# Antibody substitutions against a DUF6922 domain protein

The target is a DUF6922 domain-containing protein from Bacillota.

Target sequence: MKKTIPERFKIYFWDVNIDEIDLEKHKRFVIERILNYGDHQALFWLKENYDETMIKEAVKKSRNLTRKTARFWQAYFNLSEEEMRCFTKF

Starting Fv (heavy chain H: and light chain L:, each numbered sequentially; target residues take no prefix): VH: EVQLVESGGGLVQPGGSLRLSCAASEIIHNNPDSRWVRQAPGKGLEWVSDIDIDGEIHYADSVKGRFSISRDNSKNTMYLQMSDLRAEDTAVYYCARQRETIDGPEFVWGQGTTVTVSS VL: DIQMTQSPASLSASVGDRVTISCQASQDIRDDLNWYQHKPGRAPKLLIFDADNLHTGVPSRFSGSGSGTHFTLTISSLQPEDIATYYCLQDHIYPYTFGGGTKVEIK

Predicted starting complex, target first:
């Protein structure tokens, strides 16, 4: 059964056609969006749908994390600033 | 689909001021990186200024202290206030804004506005 | 500031030729290197981001490689519409800097 983004989280995807999102193909986009803007219920859903390795890679490779988001996930995954792409512009 | 339109270019005397505008055709949420790039006649591209997702601002050394970038999200518009203009500021000025897409980051560019600094 | 040195400054090639443009950074910029195509009277167009990622809608004949200080843009089979000036841009550390450009022409 193909999973879709729950209705209650569609507010985080305001700028795209939600029906075009494939949770496997577009995983980086979904993860980054929820990391930046999601509430704790959205984060719980994210962890149910993507393993921690996938989430950690998104944290390391994203250039679009806010400073607050970047610092939180840096601490959560115990990452150095050099391991995270977004710190180049801080 | 987002389109950017620059305006505010023109002829100005050395020491003068101009305000460039960069209007987006659609609301761009989440305050993505926004950028000014310029090209002087016969020269290459030069990065001028950014305002990032957190609202932090950066300038090229050649314009620091004379140019001010800002944005007004209620008007979907970014600005470049230029002061103490010099002949070397003569260029086509392009604005650009980054947006996220399901297929990755996308930069949207305007078609440019020309600034000429001459007596 | 990080200086970006492009080579060659210009080149001519035949349709179908493989073209390689290089970009050298004055210090390690990891993979924070982007390639732009710029045609007169047109806006710059992003081709490659983060060294080797093809931007959406860009033909697959374009590719990027490199990390650290040395980067390349390759056009596997030059087409007439590829006549342009190509620029690298580092977005590793502010102030961001472009290379001097490489003008590509058809023989």
């Amino acid at each position: 059964m193909k999973k879709t983004i729950p209705e209650r989280f569609k507010i985080y995807f305001w700028d795209v056609n939600i029906d075009e999102i494939d949770l496997e193909k577009h995983k980086r986009f979904v993860i980054e969006r929820i990391l930046n803007y999601g509430d704790h219920q959205a984060l719980f859903w994210l962890k149910e749908n993507y393993d921690e390795t996938m989430i950690k890679e998104a944290v390391k490779k994203s250039r679009n994390l806010t400073r607050k988001t970047a610092r939180f996930w840096q601490a959560y995954f115990n990452l150095s600033e050099e391991e995270m792409r977004c710190f180049t512009k801080f | 689909e987002v389109q950017l339109v620059e305006s505010g270019g023109g002829l100005v005397q050395p020491g003068g001021s101009l305000r460039l505008s960069c209007a987006a055709s659609e609301i761009i949420h989440n305050n993505p990186d926004s950028r000014w790039v310029r090209q002087a006649p016969g020269k290459g591209l030069e990065w001028v200024s950014d305002i990032d997702i957190d609202g932090e601002i950066h300038y090229a050394d050649s314009v620091k202290g004379r140019f001010s970038i800002s944005r007004d999200n209620s008007k979907n518009t970014m600005y470049l206030q230029m002061s103490d203009l010099r002949a070397e500021d003569t260029a086509v000025y392009y604005c650009a804004r980054q947006r996220e897409t399901i297929d990755g980051p996308e930069f949207v560019w305007g078609q440019g506005t020309t600034v000429t600094v001459s007596s | 500031d990080i200086q970006m040195t492009q080579s060659p400054a210009s080149l001519s090639a035949s349709v179908g030729d493989r073209v390689t443009i290089s970009c050298q950074a004055s210090q390690d910029i990891r993979d924070d290197l982007n390639w732009y195509q710029h045609k007169p009277g047109r806006a710059p167009k992003l081709l490659i981001f983060d060294a080797d990622n093809l931007h959406t809608g860009v033909p697959s004949r374009f590719s990027g490689s490199g990390s650290g200080t040395h980067f390349t843009l390759t056009i596997s089979s030059l087409q007439p519409e590829d006549i342009a000036t190509y620029y690298c841009l580092q977005d590793h550390i502010y102030p961001y800097t472009f290379g001097g450009g490489t003008k590509v022409e058809i023989k």

All structures and effects described here are computed predictions, not measurements.

Trial 1. H:N30G removes a CDR-H1 side chain that rests against W14 and Y37. Predicted binding is essentially unchanged from the starting design, which remains the running best. Glycine only grazes W14, so the asparagine's contact with these rings seems to contribute little.

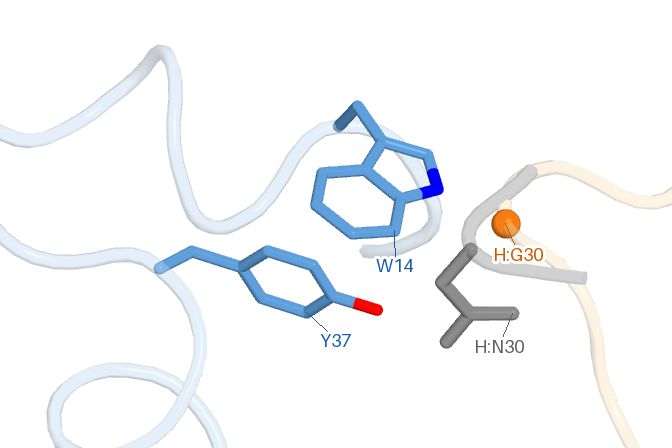
H:N30G near W14 and Y37, with the old side chain gray, the new one orange and target residues blue. The close-ups each come from a single predicted structure, whose polar contacts are dashed; only those that persist from model to model count as bonds in the text.

Trial 2. L:R30D reverses the charge of a CDR-L1 residue that hydrogen-bonds to the E82 backbone. The predicted effect is neutral. The aspartate finds no lasting partner, and L:D31 loses its salt bridge to R85, suggesting that neither bond is essential.

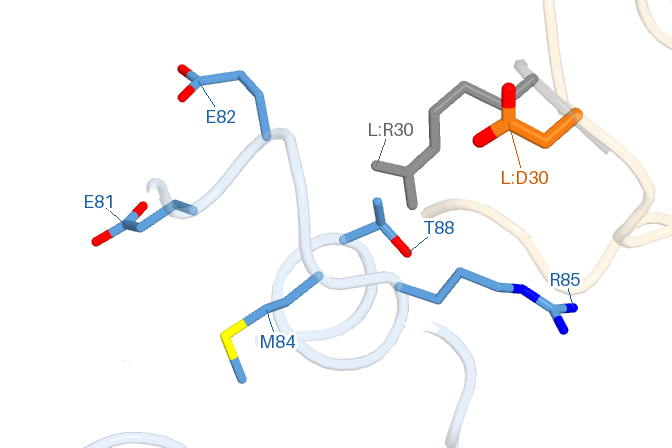
L:R30D near E82 and R85.

Trial 3. H:T101N+L:D31E+L:Y94D alters a threonine that brushes F29, an aspartate paired with R85 and a tyrosine lying against K89. This variant is expected to be a much weaker binder. It has no reliably modelled pose, so we can neither read its contacts nor single out a responsible substitution.

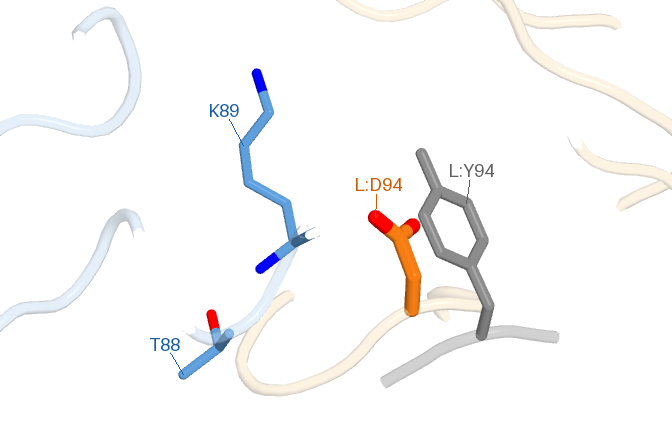
L:Y94D near T88 and K89.

Trial 4. H:D54T replaces a CDR-H2 aspartate that sits against T66 and R67, forming both a salt bridge with R67 and a hydrogen bond to its backbone. The predicted effect is negative. Threonine still touches R67 but makes neither bond, and H:D52 and H:E56 lose their interactions with that arginine too. The carboxylate probably anchors the whole acidic loop.

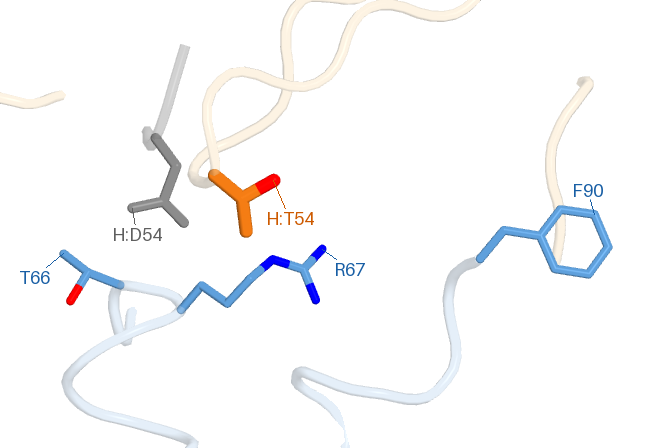
H:D54T near T66 and R67.

Trial 5. H:I102F puts a ring in CDR-H3 where isoleucine contacts V16, E20, I21, H26 and F29. The design is predicted to bind about as tightly as before. Phenylalanine reaches the same residues except E20. This largely hydrophobic patch apparently accommodates extra bulk without rewarding it.

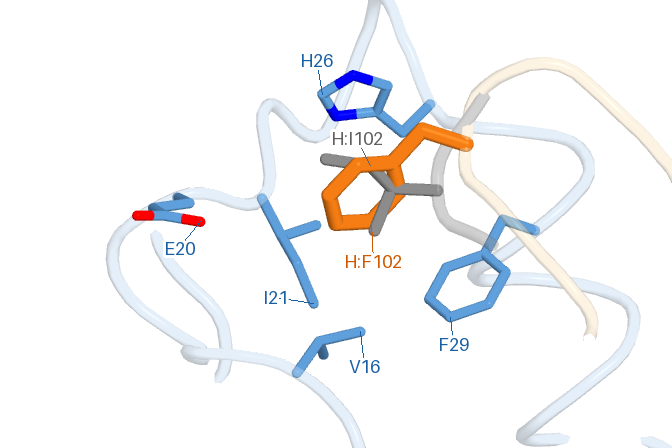
H:I102F near V16, E20, I21, H26 and F29.

Trial 6. H:D103N+L:R30D+L:Y94F changes an aspartate that skims H26, the arginine bonded to the E82 backbone and the tyrosine against K89. Together they leave predicted binding about level. H:N103 hydrogen-bonds to H26, L:D30 has no stable contact, and H:D52 loses its salt bridge to R67. L:F94 still lies against K89, suggesting that this contact needs no hydroxyl.

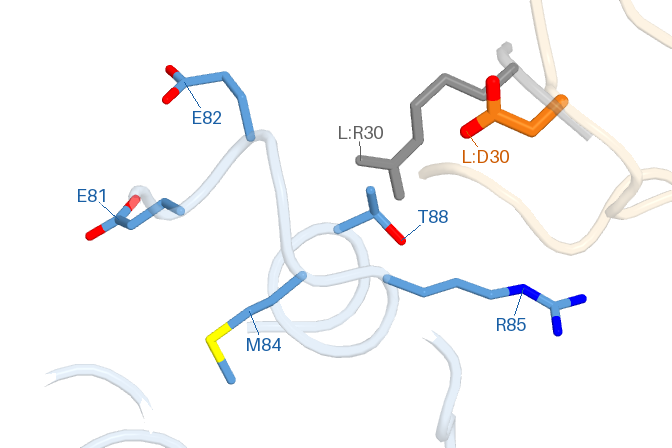
L:R30D near E82, R85 and T88.

Trial 7. H:H29V exchanges a CDR-H1 histidine packed against W14 for a smaller, branched residue. There is no appreciable predicted effect. Valine hardly reaches the tryptophan, again implying that close packing on W14 is dispensable.

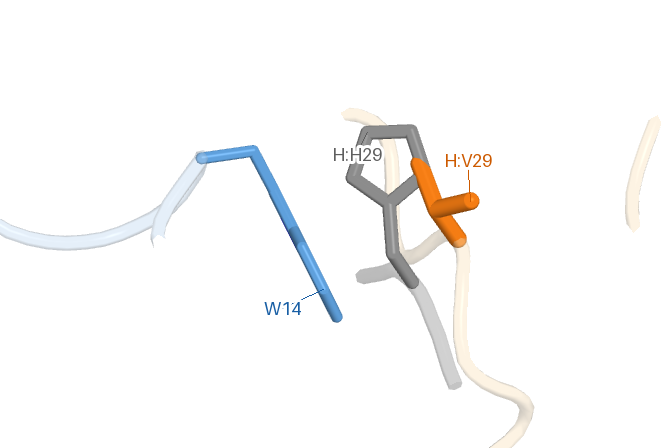
H:H29V near W14.

Trial 8. H:I53Y enlarges the CDR-H2 residue that rests on T66. The variant is predicted to bind more weakly. Tyrosine keeps that contact, touches R67 and hydrogen-bonds to its backbone, while H:N30 gains a bond to Y37. However, H:D54 comes away from T66. The ring may disturb its acidic neighbour, a reminder that added contacts need not mean a better fit.

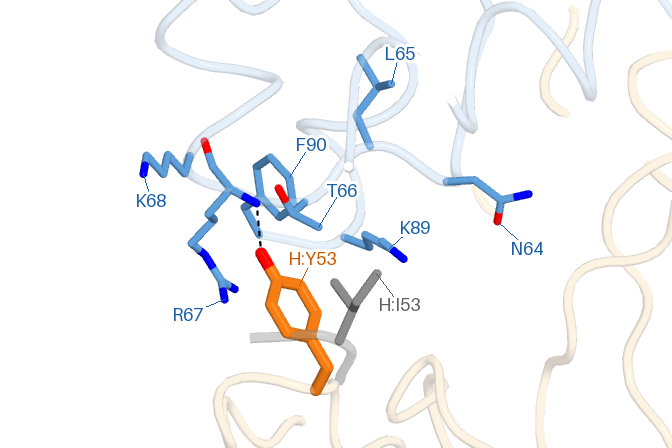
H:I53Y near N64, T66 and R67.

Trial 9. H:N30R brings a long, positive side chain to the position beside W14 and Y37. Predicted binding holds steady. Arginine can interact favorably with aromatic rings, but here it settles on no target residue. As with glycine, giving up the asparagine's packing seems to cost little.

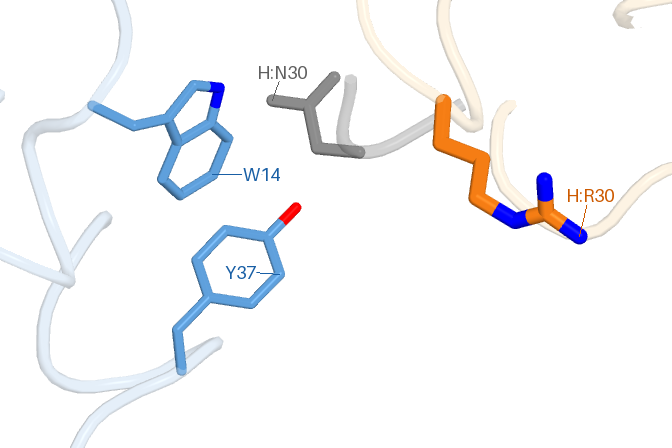
H:N30R near W14 and Y37.

Trial 10. L:R30M swaps the arginine bonded to the E82 backbone for an uncharged chain. The predicted effect is again neutral, and methionine only brushes R85. Since positive, negative and nonpolar residues fare alike, this position appears permissive. The starting design is still the running best.

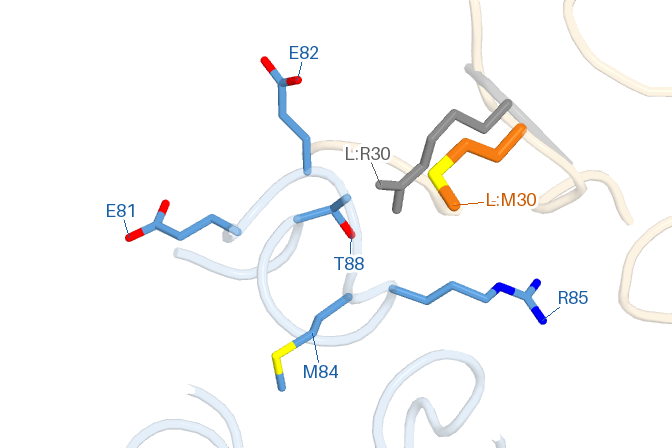
L:R30M near E82 and R85.

Trial 11. H:P32I replaces a CDR-H1 proline that has no consistent contact with the target. The predicted effect is positive, and this becomes the running best. Isoleucine packs against N64 in a target loop, as H:I53 now does too. L:R30 gains hydrogen bonds to T88 and the R85 backbone, while H:D33 loses its salt bridge to K89 and H:I102 leaves I21. The new side chain plausibly fills unused space, although removing proline may also relax the loop.

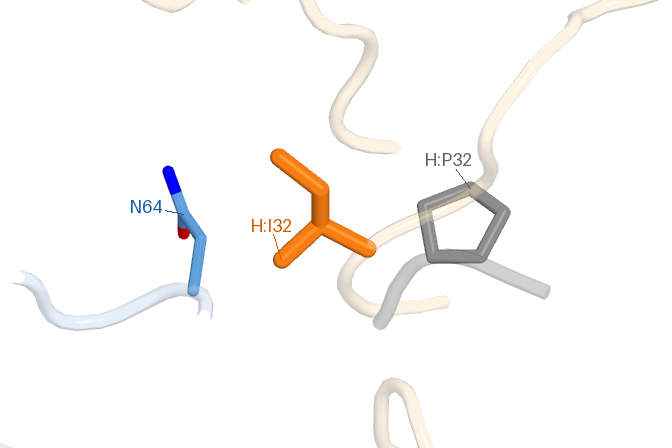
H:P32I near N64.

Trial 12. H:I102P changes the CDR-H3 isoleucine, which now touches V16, H26 and F29. The design is predicted to bind more tightly and takes over as the running best, retaining H:P32I. Proline keeps those contacts and recovers I21, though H:I53 leaves N64. Phenylalanine reached the same residues without benefit in the earlier background, so coverage alone is an unlikely explanation. Proline's rigid ring may hold the loop in a suitable shape.

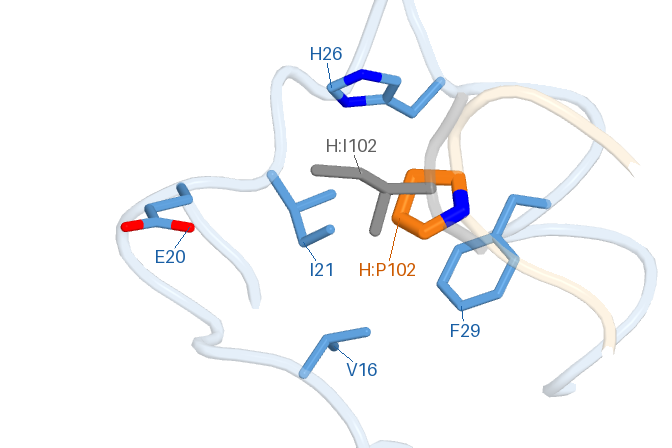
H:I102P near V16, I21, H26 and F29.

Trial 13. L:H92Y substitutes a CDR-L3 histidine that lies against T88 and hydrogen-bonds to it through the antibody backbone. We expect a binder of similar strength, so the running best stands. Tyrosine preserves both interactions, probably because either ring can pack here and the bond needs no particular side chain.

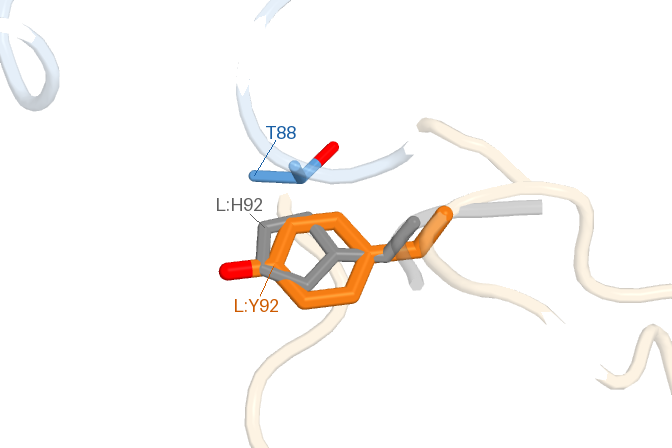
L:H92Y near T88.

Trial 14. L:I93S makes a residue at the fringe of T88 small and polar. Predicted binding scarcely moves, and the substitution is not kept. Serine is just as peripheral, so this side chain likely matters little.

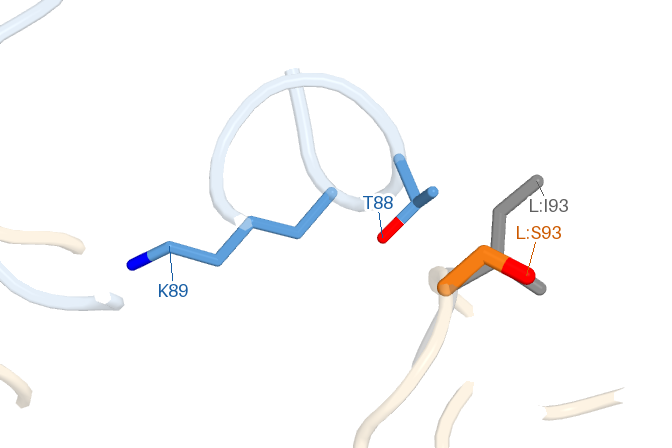
L:I93S near T88 and K89.

Trial 15. H:Q98E+H:E100D+L:H92Y alters a glutamine that now only grazes N64, a glutamate that hydrogen-bonds to N64 near the like-charged E32, and the histidine on T88. The result is expected to be a stronger binder, and all three substitutions enter the running best. H:E98 has no persistent contact, and L:Y92 behaves as histidine did. H:D100 remains near E32 but forms a salt bridge with R28 and packs against F29, while the H:T101 backbone also bonds to R28. L:D32 trades R63 for K89, which the L:D91 backbone now engages too. Because L:H92Y alone was neutral, the heavy-chain pair is the likelier source, perhaps through R28, but neither member is tested separately.

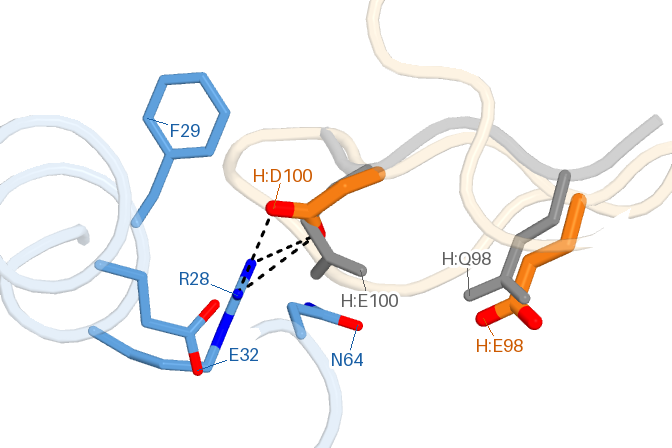
H:E100D and H:Q98E near R28, F29, E32 and N64.

Trial 16. H:D100N+L:D91W+L:Y94D replaces the aspartate paired with R28, the aspartate that engages R63 and K89, and the tyrosine against K89. The predicted effect is strongly negative, and the variant is dropped. H:N100 hydrogen-bonds to E32 and N64 but loses the R28 salt bridge. Neither L:W91 nor L:D94 holds on to the target, and salt bridges from H:D52 and H:D54 to R67, and from L:D32 to K89, disappear. This widespread loss of charge pairing may explain the result. L:Y94D also appeared in trial 3, making it a suspect, though it is never isolated.

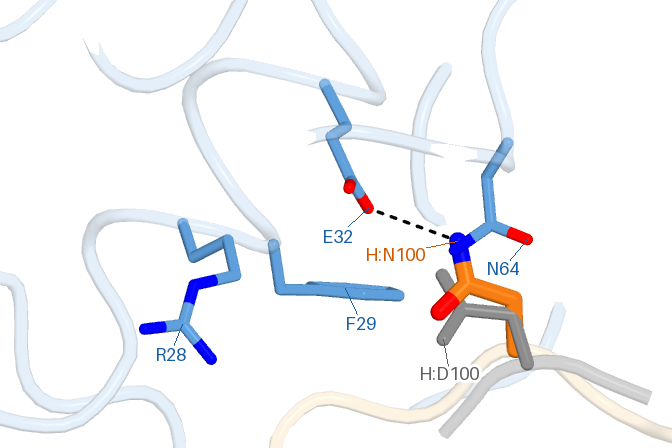
H:D100N near R28, F29, E32 and N64.

The overall best design comes from trial 15 and carries H:P32I+H:Q98E+H:E100D+H:I102P+L:H92Y. Its interface is confidently modelled, and it is predicted to bind much more tightly than the starting design.

Final sequence: VH: EVQLVESGGGLVQPGGSLRLSCAASEIIHNNIDSRWVRQAPGKGLEWVSDIDIDGEIHYADSVKGRFSISRDNSKNTMYLQMSDLRAEDTAVYYCARERDTPDGPEFVWGQGTTVTVSS VL: DIQMTQSPASLSASVGDRVTISCQASQDIRDDLNWYQHKPGRAPKLLIFDADNLHTGVPSRFSGSGSGTHFTLTISSLQPEDIATYYCLQDYIYPYTFGGGTKVEIK

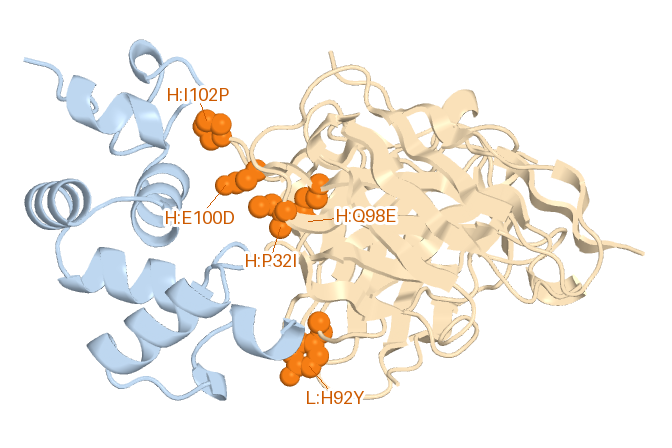
The whole final complex, with the target pale blue, the binder pale orange and side chains that differ from the start as orange spheres.

For this target, the predictions favor acidic side chains facing its basic residues. The clearest case is H:D54 on R67, supported by H:D52. In the final model, H:D100 also meets R28, L:D91 meets R63, L:D31, L:D32 and L:D50 surround R85, and L:D32 reaches K89, although these pairings are less directly tested.

Between the charges, the predictions favor compact nonpolar residues: isoleucine at H:32 against N64, isoleucine at H:53 against T66, and proline at H:102 on the patch formed by V16, I21, H26 and F29. An aromatic ring at L:94 against K89 seems worth keeping, while H:29, H:30, L:30, L:92 and L:93 tolerate the changes tried.

The predictions argue against removing the charge at H:54 or placing a bulky ring at H:53. More tentatively, they disfavor aspartate at L:94 and giving up the acids at H:100 and L:91 together.